Mutating a minibinder against a MarR family regulator

The target is a bacterial EPS-associated transcriptional regulator of the MarR family, or possibly one domain of it. The site is a largely helical surface mixing nonpolar and charged side chains, and the binder is a helical protein of 83 residues.

Target sequence: MDPSLENLDEVQFQLLRLIDISPEITQRELAHQTGVSLGKVNYLLKALVEKGFIKARNFRNSRSKWSYLYALTPSGIEHRARMTYEFLKRKNREFNALRAEIAELEAEAQQFQVEPEELAKSHQILVLSKARN

Starting binder: MEFTEEEILELAKEALRRLAASTEDEELRAAIERMLGKNAGELILFAKQVLRNYLPGDDEEGRFYRKVYEKISAAAEELERRR

Co-folded model of the target and the binder:
């Protein structure tokens, strides 16, 4: 068991995404793009390997000139898809809550505008009445 | 030819079922079987990533998987943008 992932779920998700997009990415580049230390990247990658979400990949045929460091396993792909969907659900709920709050503020602002218009009409009537004198 | 969201979902399921039937990777088959029971959003995102990693060569089946991958990739990106 490696409990580090519960506090850094977002960084772990970013690591999985970056590995999937950039199969030649190094740990140094992962640290740069996620904004965490190289040591933390190394620790999180070990945790992902231990959970079975990634594996080391080597190309060693006679013509290979380089090797991947990591690749997602089928379980890692499943985990990323579920995490992405959960993040999208949470963001959608936050968006809808913000929309509702904005609508309440807009209605409140309209209420203030109705008040000044009614006062202006009353003032205009009074002004016309006095001009006759 | 343009596909509806329901047609894209069924194409994704069909591609995943074919892959599960043909693969000898037990971990892949198990993951596919679990994801076929999930909602459309999770399934589309999963199918995009699985098919990308298993895009085959130039035979008829490979052309089918590539075509499905292109359609579900567009759907997956739209899903991510709208959320």
């Amino acid at each position: 068991m490696d409990p580090s992932l519960e506090n850094l779920d977002e960084v772990q998700f970013q690591l999985l995404r970056l590995i999937d997009i950039s199969p030649e990415i190094t740990q140094r580049e992962l640290a740069h793009q996620t904004g965490v230390s190289l040591g933390k990247v190394n620790y999180l990658l070990k945790a992902l390997v231990e959970k079975g979400f990634i594996k080391a990949r080597n190309f060693r045929n006679s013509r290979s000139k380089w090797s991947y460091l990591y690749a997602l396993t089928p379980s890692g792909i499943e985990h990323r898809a579920r995490m992405t969907y959960e993040f999208l659900k949470r963001k959608n709920r936050e968006f809808n809550a913000l929309r509702a709050e904005i609508a309440e503020l807009e209605a409140e602002a309209q209420q203030f505008q109705v008040e000044p218009e009614e006062l202006a009409k009353s003032h205009q009537i009074l002004v016309l009445s006095k001009a006759r004198n | 030819m343009e596909f509806t969201e329901e047609e894209i979902l069924e194409l994704a399921k069909e591609a995943l079922r074919r892959l599960a039937a043909s693969t000898e990777d037990e971990e892949l088959r198990a993951a596919i079987e679990r994801m076929l029971g999930k909602n459309a959003g999770e399934l589309i995102l999963f199918a995009k990533q699985v098919l990308r990693n298993y895009l085959p060569g130039d035979d008829e089946e490979g052309r089918f998987y590539r075509k499905v991958y292109e359609k579900i990739s567009a759907a997956a990106e739209e899903l991510e943008r709208r959320r």

Binder helices 2 and 3 lie against the target from Pro74 to Tyr85 and reach its Asp20. All structures and binding effects here are computed, not measured. Each mutant is compared with the parent, the best design so far.

What does Phe46→Ser do in binder helix 3? The mutant is predicted to bind far more weakly. The parent's ring rests on target Ile77 and Glu78, and the mutant cannot be placed reliably. Small, polar serine probably leaves that surface uncovered.

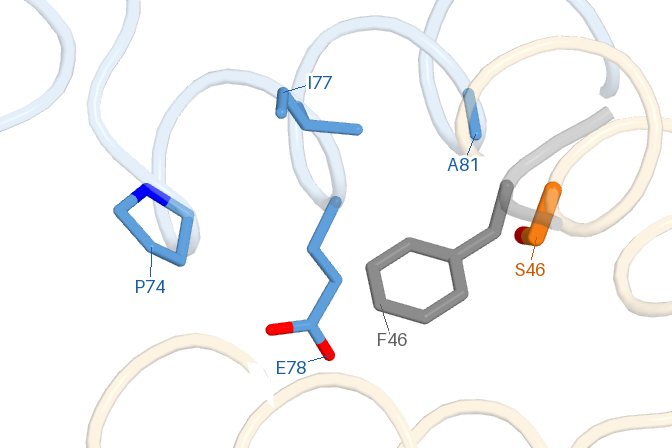
Phe46→Ser near target Ile77 and Glu78, with the old side chain gray, the new one orange and target residues blue. Here and below, any dashes link polar atoms that lie close in one sampled model; the text counts only contacts that most of the models share.

How does Lys38→Glu, in a binder loop, compare? Predicted binding is essentially unchanged. Glutamate turns a like-charge encounter with target Arg82 into a salt bridge, but water may compete for such a pair. Lys38 stays.

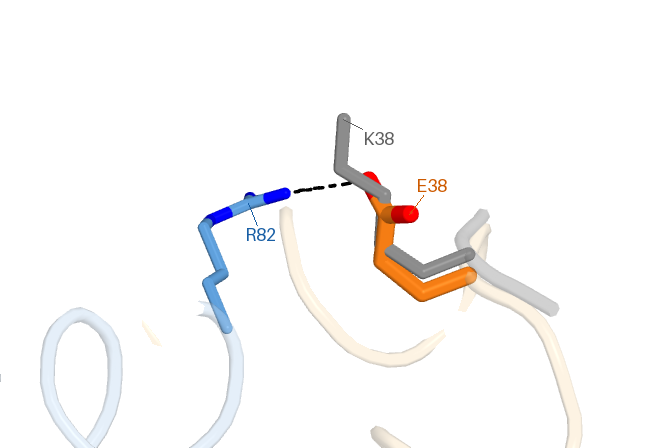
Lys38→Glu beside target Arg82.

What happens with Ala31→Asn, Leu45→Ile and Phe46→Leu together? The modelled interface deteriorates sharply. In the parent, these helical residues cover target Pro74, the Ala81–Thr84–Tyr85 patch, and Ile77 and Glu78, respectively. The mutant's position is uncertain, and no one mutation can be blamed.

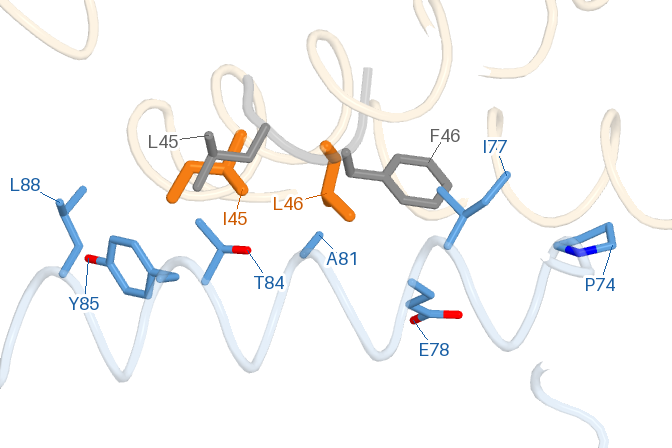
Leu45→Ile and Phe46→Leu, with target Ile77, Glu78, Ala81, Thr84 and Tyr85.

What about Gln49→Glu in helix 3? It is expected to reduce affinity, and it yields no dependable model of the complex. Glutamine hydrogen-bonds to target Asp20 and Arg80 and lies against Ile77. A negative charge may sit badly near Asp20, despite the neighbouring arginine.

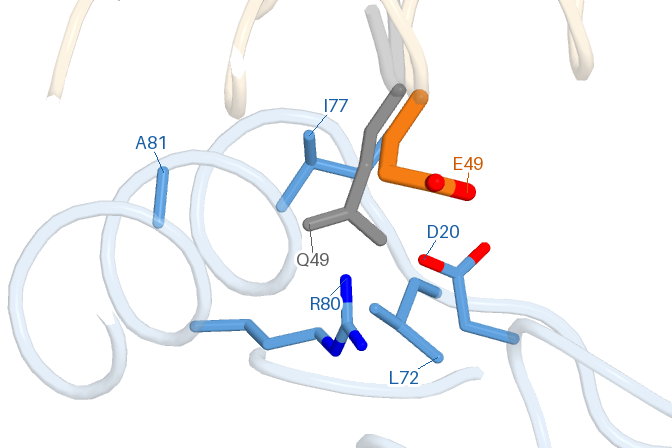
Gln49→Glu among target Asp20, Ile77 and Arg80.

And Gln49→Phe at the same position? This mutant is predicted to bind far more tightly and becomes the parent. The hydrogen bonds disappear, and the ring settles against target Arg80, Ala81 and Thr84. Covering their nonpolar parts with a broad, rigid surface seems worth more than the polar contacts.

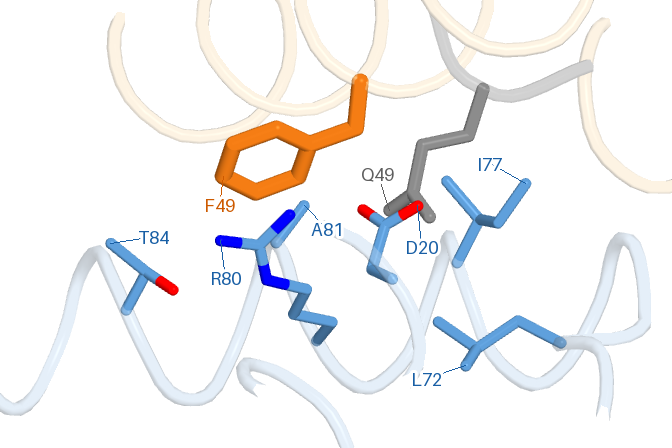
Gln49→Phe with target Asp20, Arg80, Ala81 and Thr84.

What follows from Arg52→Gln, one turn along? Predicted affinity holds about level, so Arg52 remains. Arginine forms a salt bridge with target Asp20 and touches Ile21, but sits near the positive Arg80. Glutamine makes no lasting contact, and binder Val50 loses its packing on target Ile77. Relief of repulsion may offset these losses.

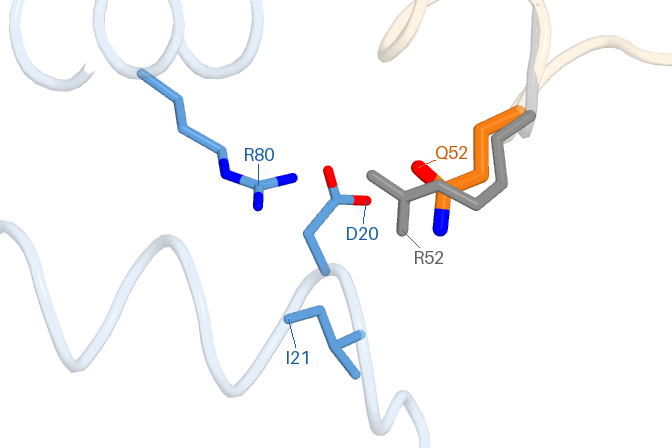
Arg52→Gln near target Asp20, Ile21 and Arg80.

How does Arg34→Gln fare in helix 2? It is expected to reduce affinity greatly. The arginine lies against target Glu78 and forms a salt bridge with it. The mutant has no trustworthy placement, suggesting that shorter, neutral glutamine cannot replace this anchor.

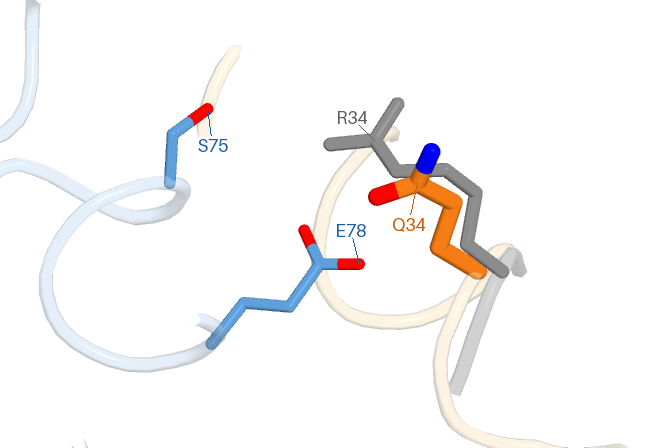
Arg34→Gln near target Ser75 and Glu78, with the mutant laid onto the parent's pose.

What is the effect of Ala31→Gly in the same helix? The mutant is predicted to bind more weakly. Alanine's methyl group meets target Pro74, whereas glycine only grazes Glu78. Lost packing and a more flexible helix could both contribute.

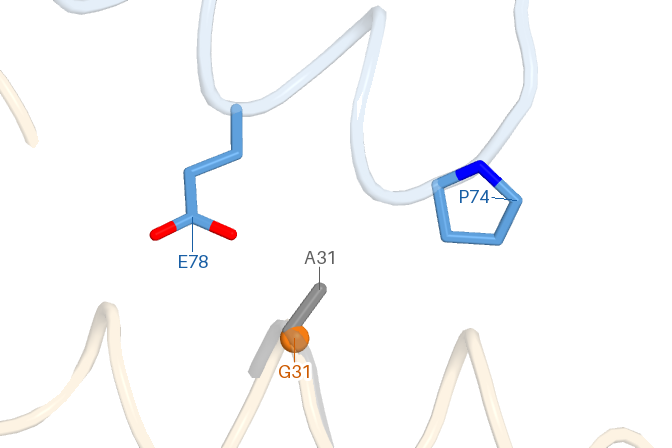
Ala31→Gly with target Pro74 and Glu78.

What comes of Leu45→Tyr in helix 3? The modelled interface improves, and this mutant is the new parent. Tyrosine keeps leucine's contacts with target Ala81, Thr84 and Tyr85 and extends to Leu88. The wider coverage probably explains the gain, although binder Val50 loses its packing on target Ile77.

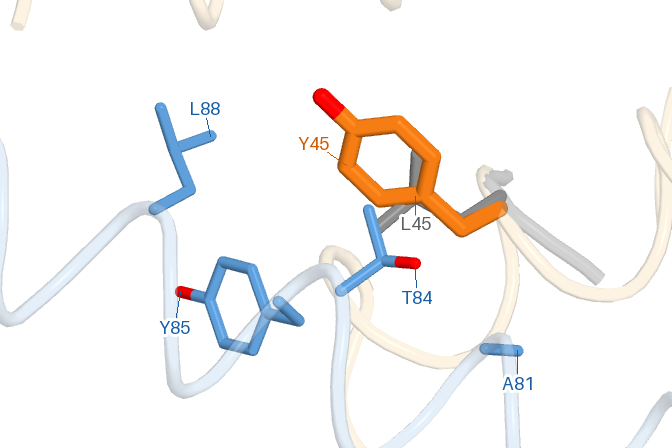
Leu45→Tyr with target Ala81, Thr84, Tyr85 and Leu88.

What does Asn53→Lys do further along that helix? Predicted binding is much the same, and the parent stands. A hydrogen bond to target Asp20 becomes a salt bridge, contact with Ile77 persists, and binder Val50 regains its packing there. Either polar partner appears to serve Asp20.

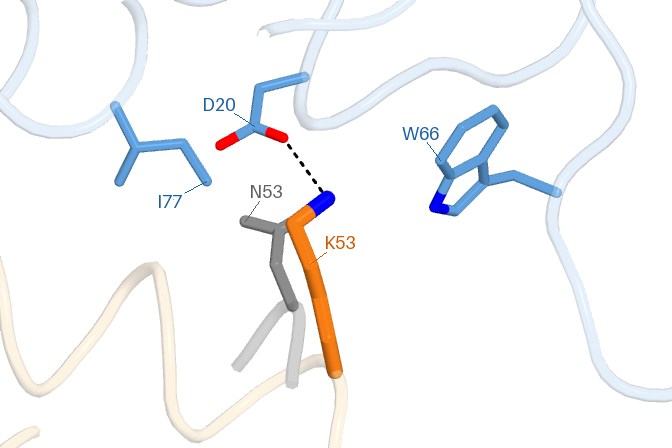
Asn53→Lys with target Asp20 and Ile77.

How about Val50→Ala, also in helix 3? No real change in affinity is expected, so valine stays. Both side chains merely brush target Ile77, which suggests that this position contributes little.

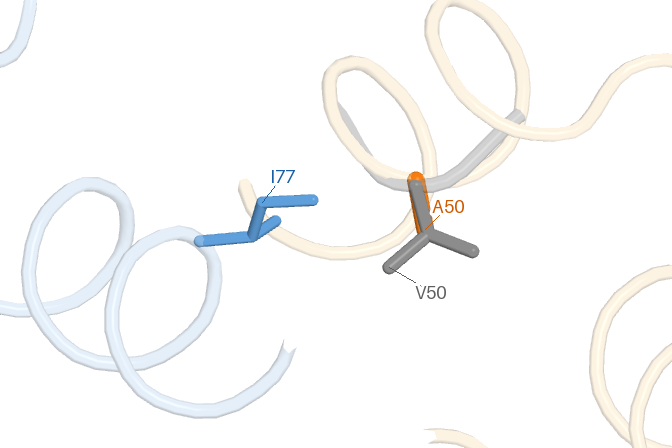
Val50→Ala beside target Ile77.

How do Asn39→Val, Tyr45→Glu and Phe46→Tyr act together? The mutant is predicted to bind much more weakly, and its placement is unreliable. The parent's loop residue Asn39 touches target Tyr85, while its two rings cover the helix from Ile77 to Leu88. Burying a charge or an extra hydroxyl could be costly, but the effects cannot be separated.

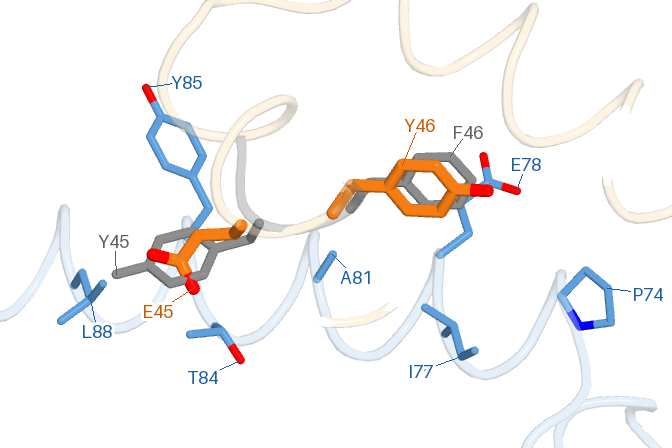
Tyr45→Glu and Phe46→Tyr along target Ile77, Glu78, Ala81, Tyr85 and Leu88.

What happens with Ala74→Glu in binder helix 4? The modelled interface is about as good as before, and the parent is kept. Neither side chain holds a contact with the target, so the charge probably has little to act on.

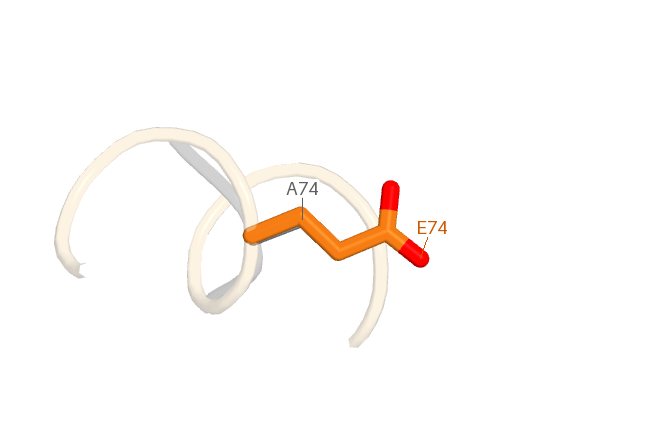
Ala74→Glu, with no target residue close enough to draw.

What do Asp25→Phe, Gly41→Glu and Phe49→Met do in combination? They are expected to reduce affinity severely, leaving the binding arrangement uncertain. In the parent, loop residue Asp25 skims target Pro74, Gly41 in helix 3 skims Tyr85, and Phe49 covers Arg80, Ala81 and Thr84. This mutant alone cannot show which change matters.

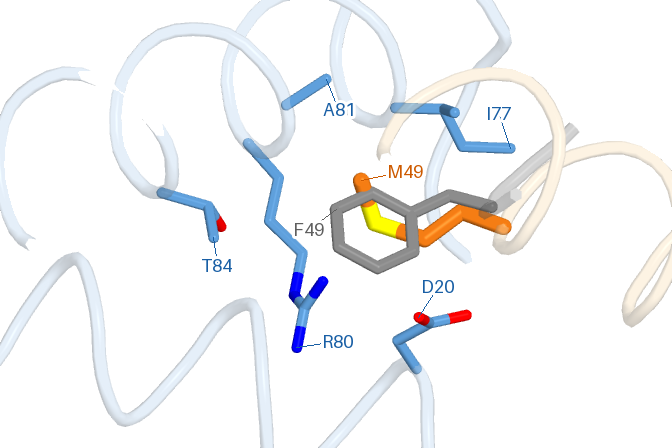
Phe49→Met with target Ile77, Arg80, Ala81 and Thr84.

And Phe49→Met by itself? The modelled interface deteriorates greatly, so this mutation could account for the preceding result. Methionine still meets target Arg80 and Ala81 but trades Thr84 for Ile77. Being hydrophobic is apparently insufficient, and the ring's shape seems to matter.

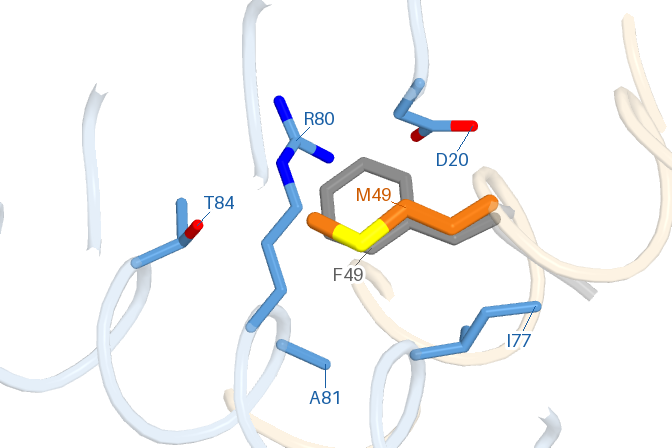
Phe49→Met alone, near target Ile77, Arg80, Ala81 and Thr84.

What results from Thr4→Ser, Asn39→Ser and Tyr54→Gly? Predicted affinity hardly moves, and none is retained. Position 4, in a loop, makes no lasting contact either way, Ser39 only grazes target Tyr85, and Gly54 in helix 3 gives up tyrosine's contact with Ile77. Binder Asn53 loses its hydrogen bond to target Asp20, while binder Glu42 gains a salt bridge with target Arg82, which may compensate.

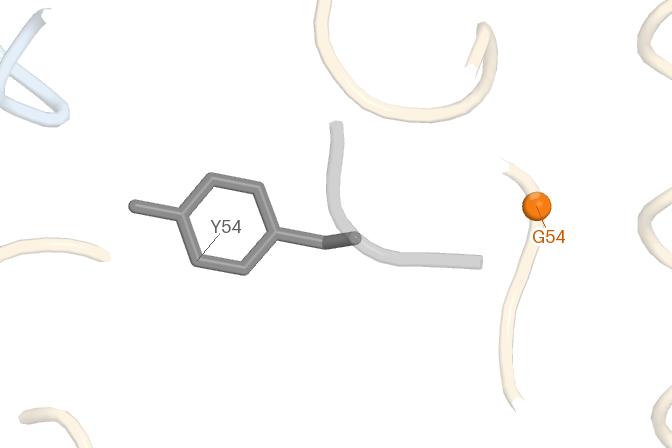
Tyr54→Gly, with the parent laid onto the mutant's pose and no target residue close enough to draw.

How does Leu28→Glu behave in helix 2? The mutant is predicted to bind far more weakly, with no convincing placement on the target. Leucine rests against target Pro74, whose nonpolar ring probably makes a poor neighbour for a carboxylate.

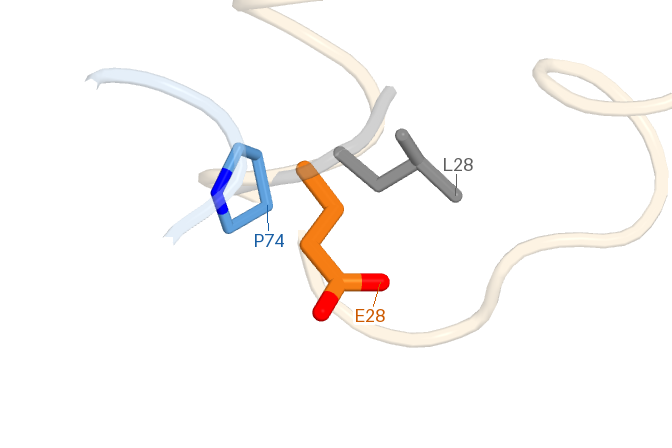
Leu28→Glu beside target Pro74, with the mutant laid onto the parent's pose.

What happens when Lys38→Ala, Asn53→Lys and Ile72→Val are combined? They are expected to enhance affinity, and all are kept. Lys38 had no lasting contact in this parent, whereas alanine lightly touches target Arg82. Lys53 forms a salt bridge with target Asp20, and position 72 in helix 4 stays out of contact. Binder Arg34 gains a hydrogen bond to target Ser75 and packing on Glu78, and binder Met35 reaches target Arg82. Helix 2 may seat more closely, but no single mutation earns the credit, and Asn53→Lys alone made little difference.

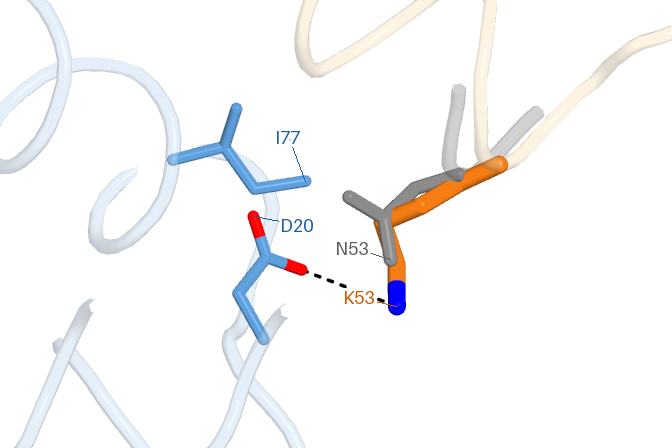
Asn53→Lys in the triple mutant, with target Asp20 and Ile77.

This mutant is the best design overall, predicted to bind far more tightly than the start, with a confidently modelled interface. It carries Lys38→Ala, Leu45→Tyr, Gln49→Phe, Asn53→Lys and Ile72→Val.

Final binder: MEFTEEEILELAKEALRRLAASTEDEELRAAIERMLGANAGELIYFAKFVLRKYLPGDDEEGRFYRKVYEKVSAAAEELERRR

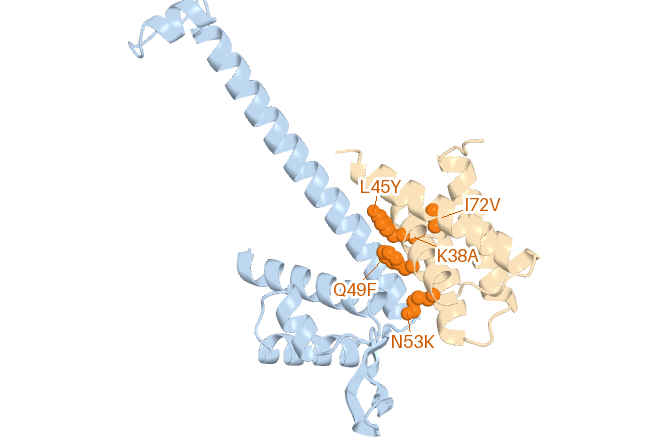
The final complex, with the target pale blue, the binder pale orange and side chains that differ from the start as orange spheres.

What does this target want from a binder? The predictions favor three aromatic side chains on binder helix 3: Tyr45 over target Ala81, Thr84, Tyr85 and Leu88, Phe46 over Ile77 and Glu78, and Phe49 over Arg80, Ala81 and Thr84. On helix 2 they favor nonpolar Leu28 and Ala31 against target Pro74, and the long, positive Arg34 paired with target Glu78.

Binder positions 38, 50, 52, 53 and 74 look more tolerant, and adding a salt bridge at 38 or 53 brings no predicted gain by itself. The predictions argue against glutamate at binder positions 28 or 49, glycine at 31, glutamine at 34, serine at 46, and methionine in place of the ring at 49.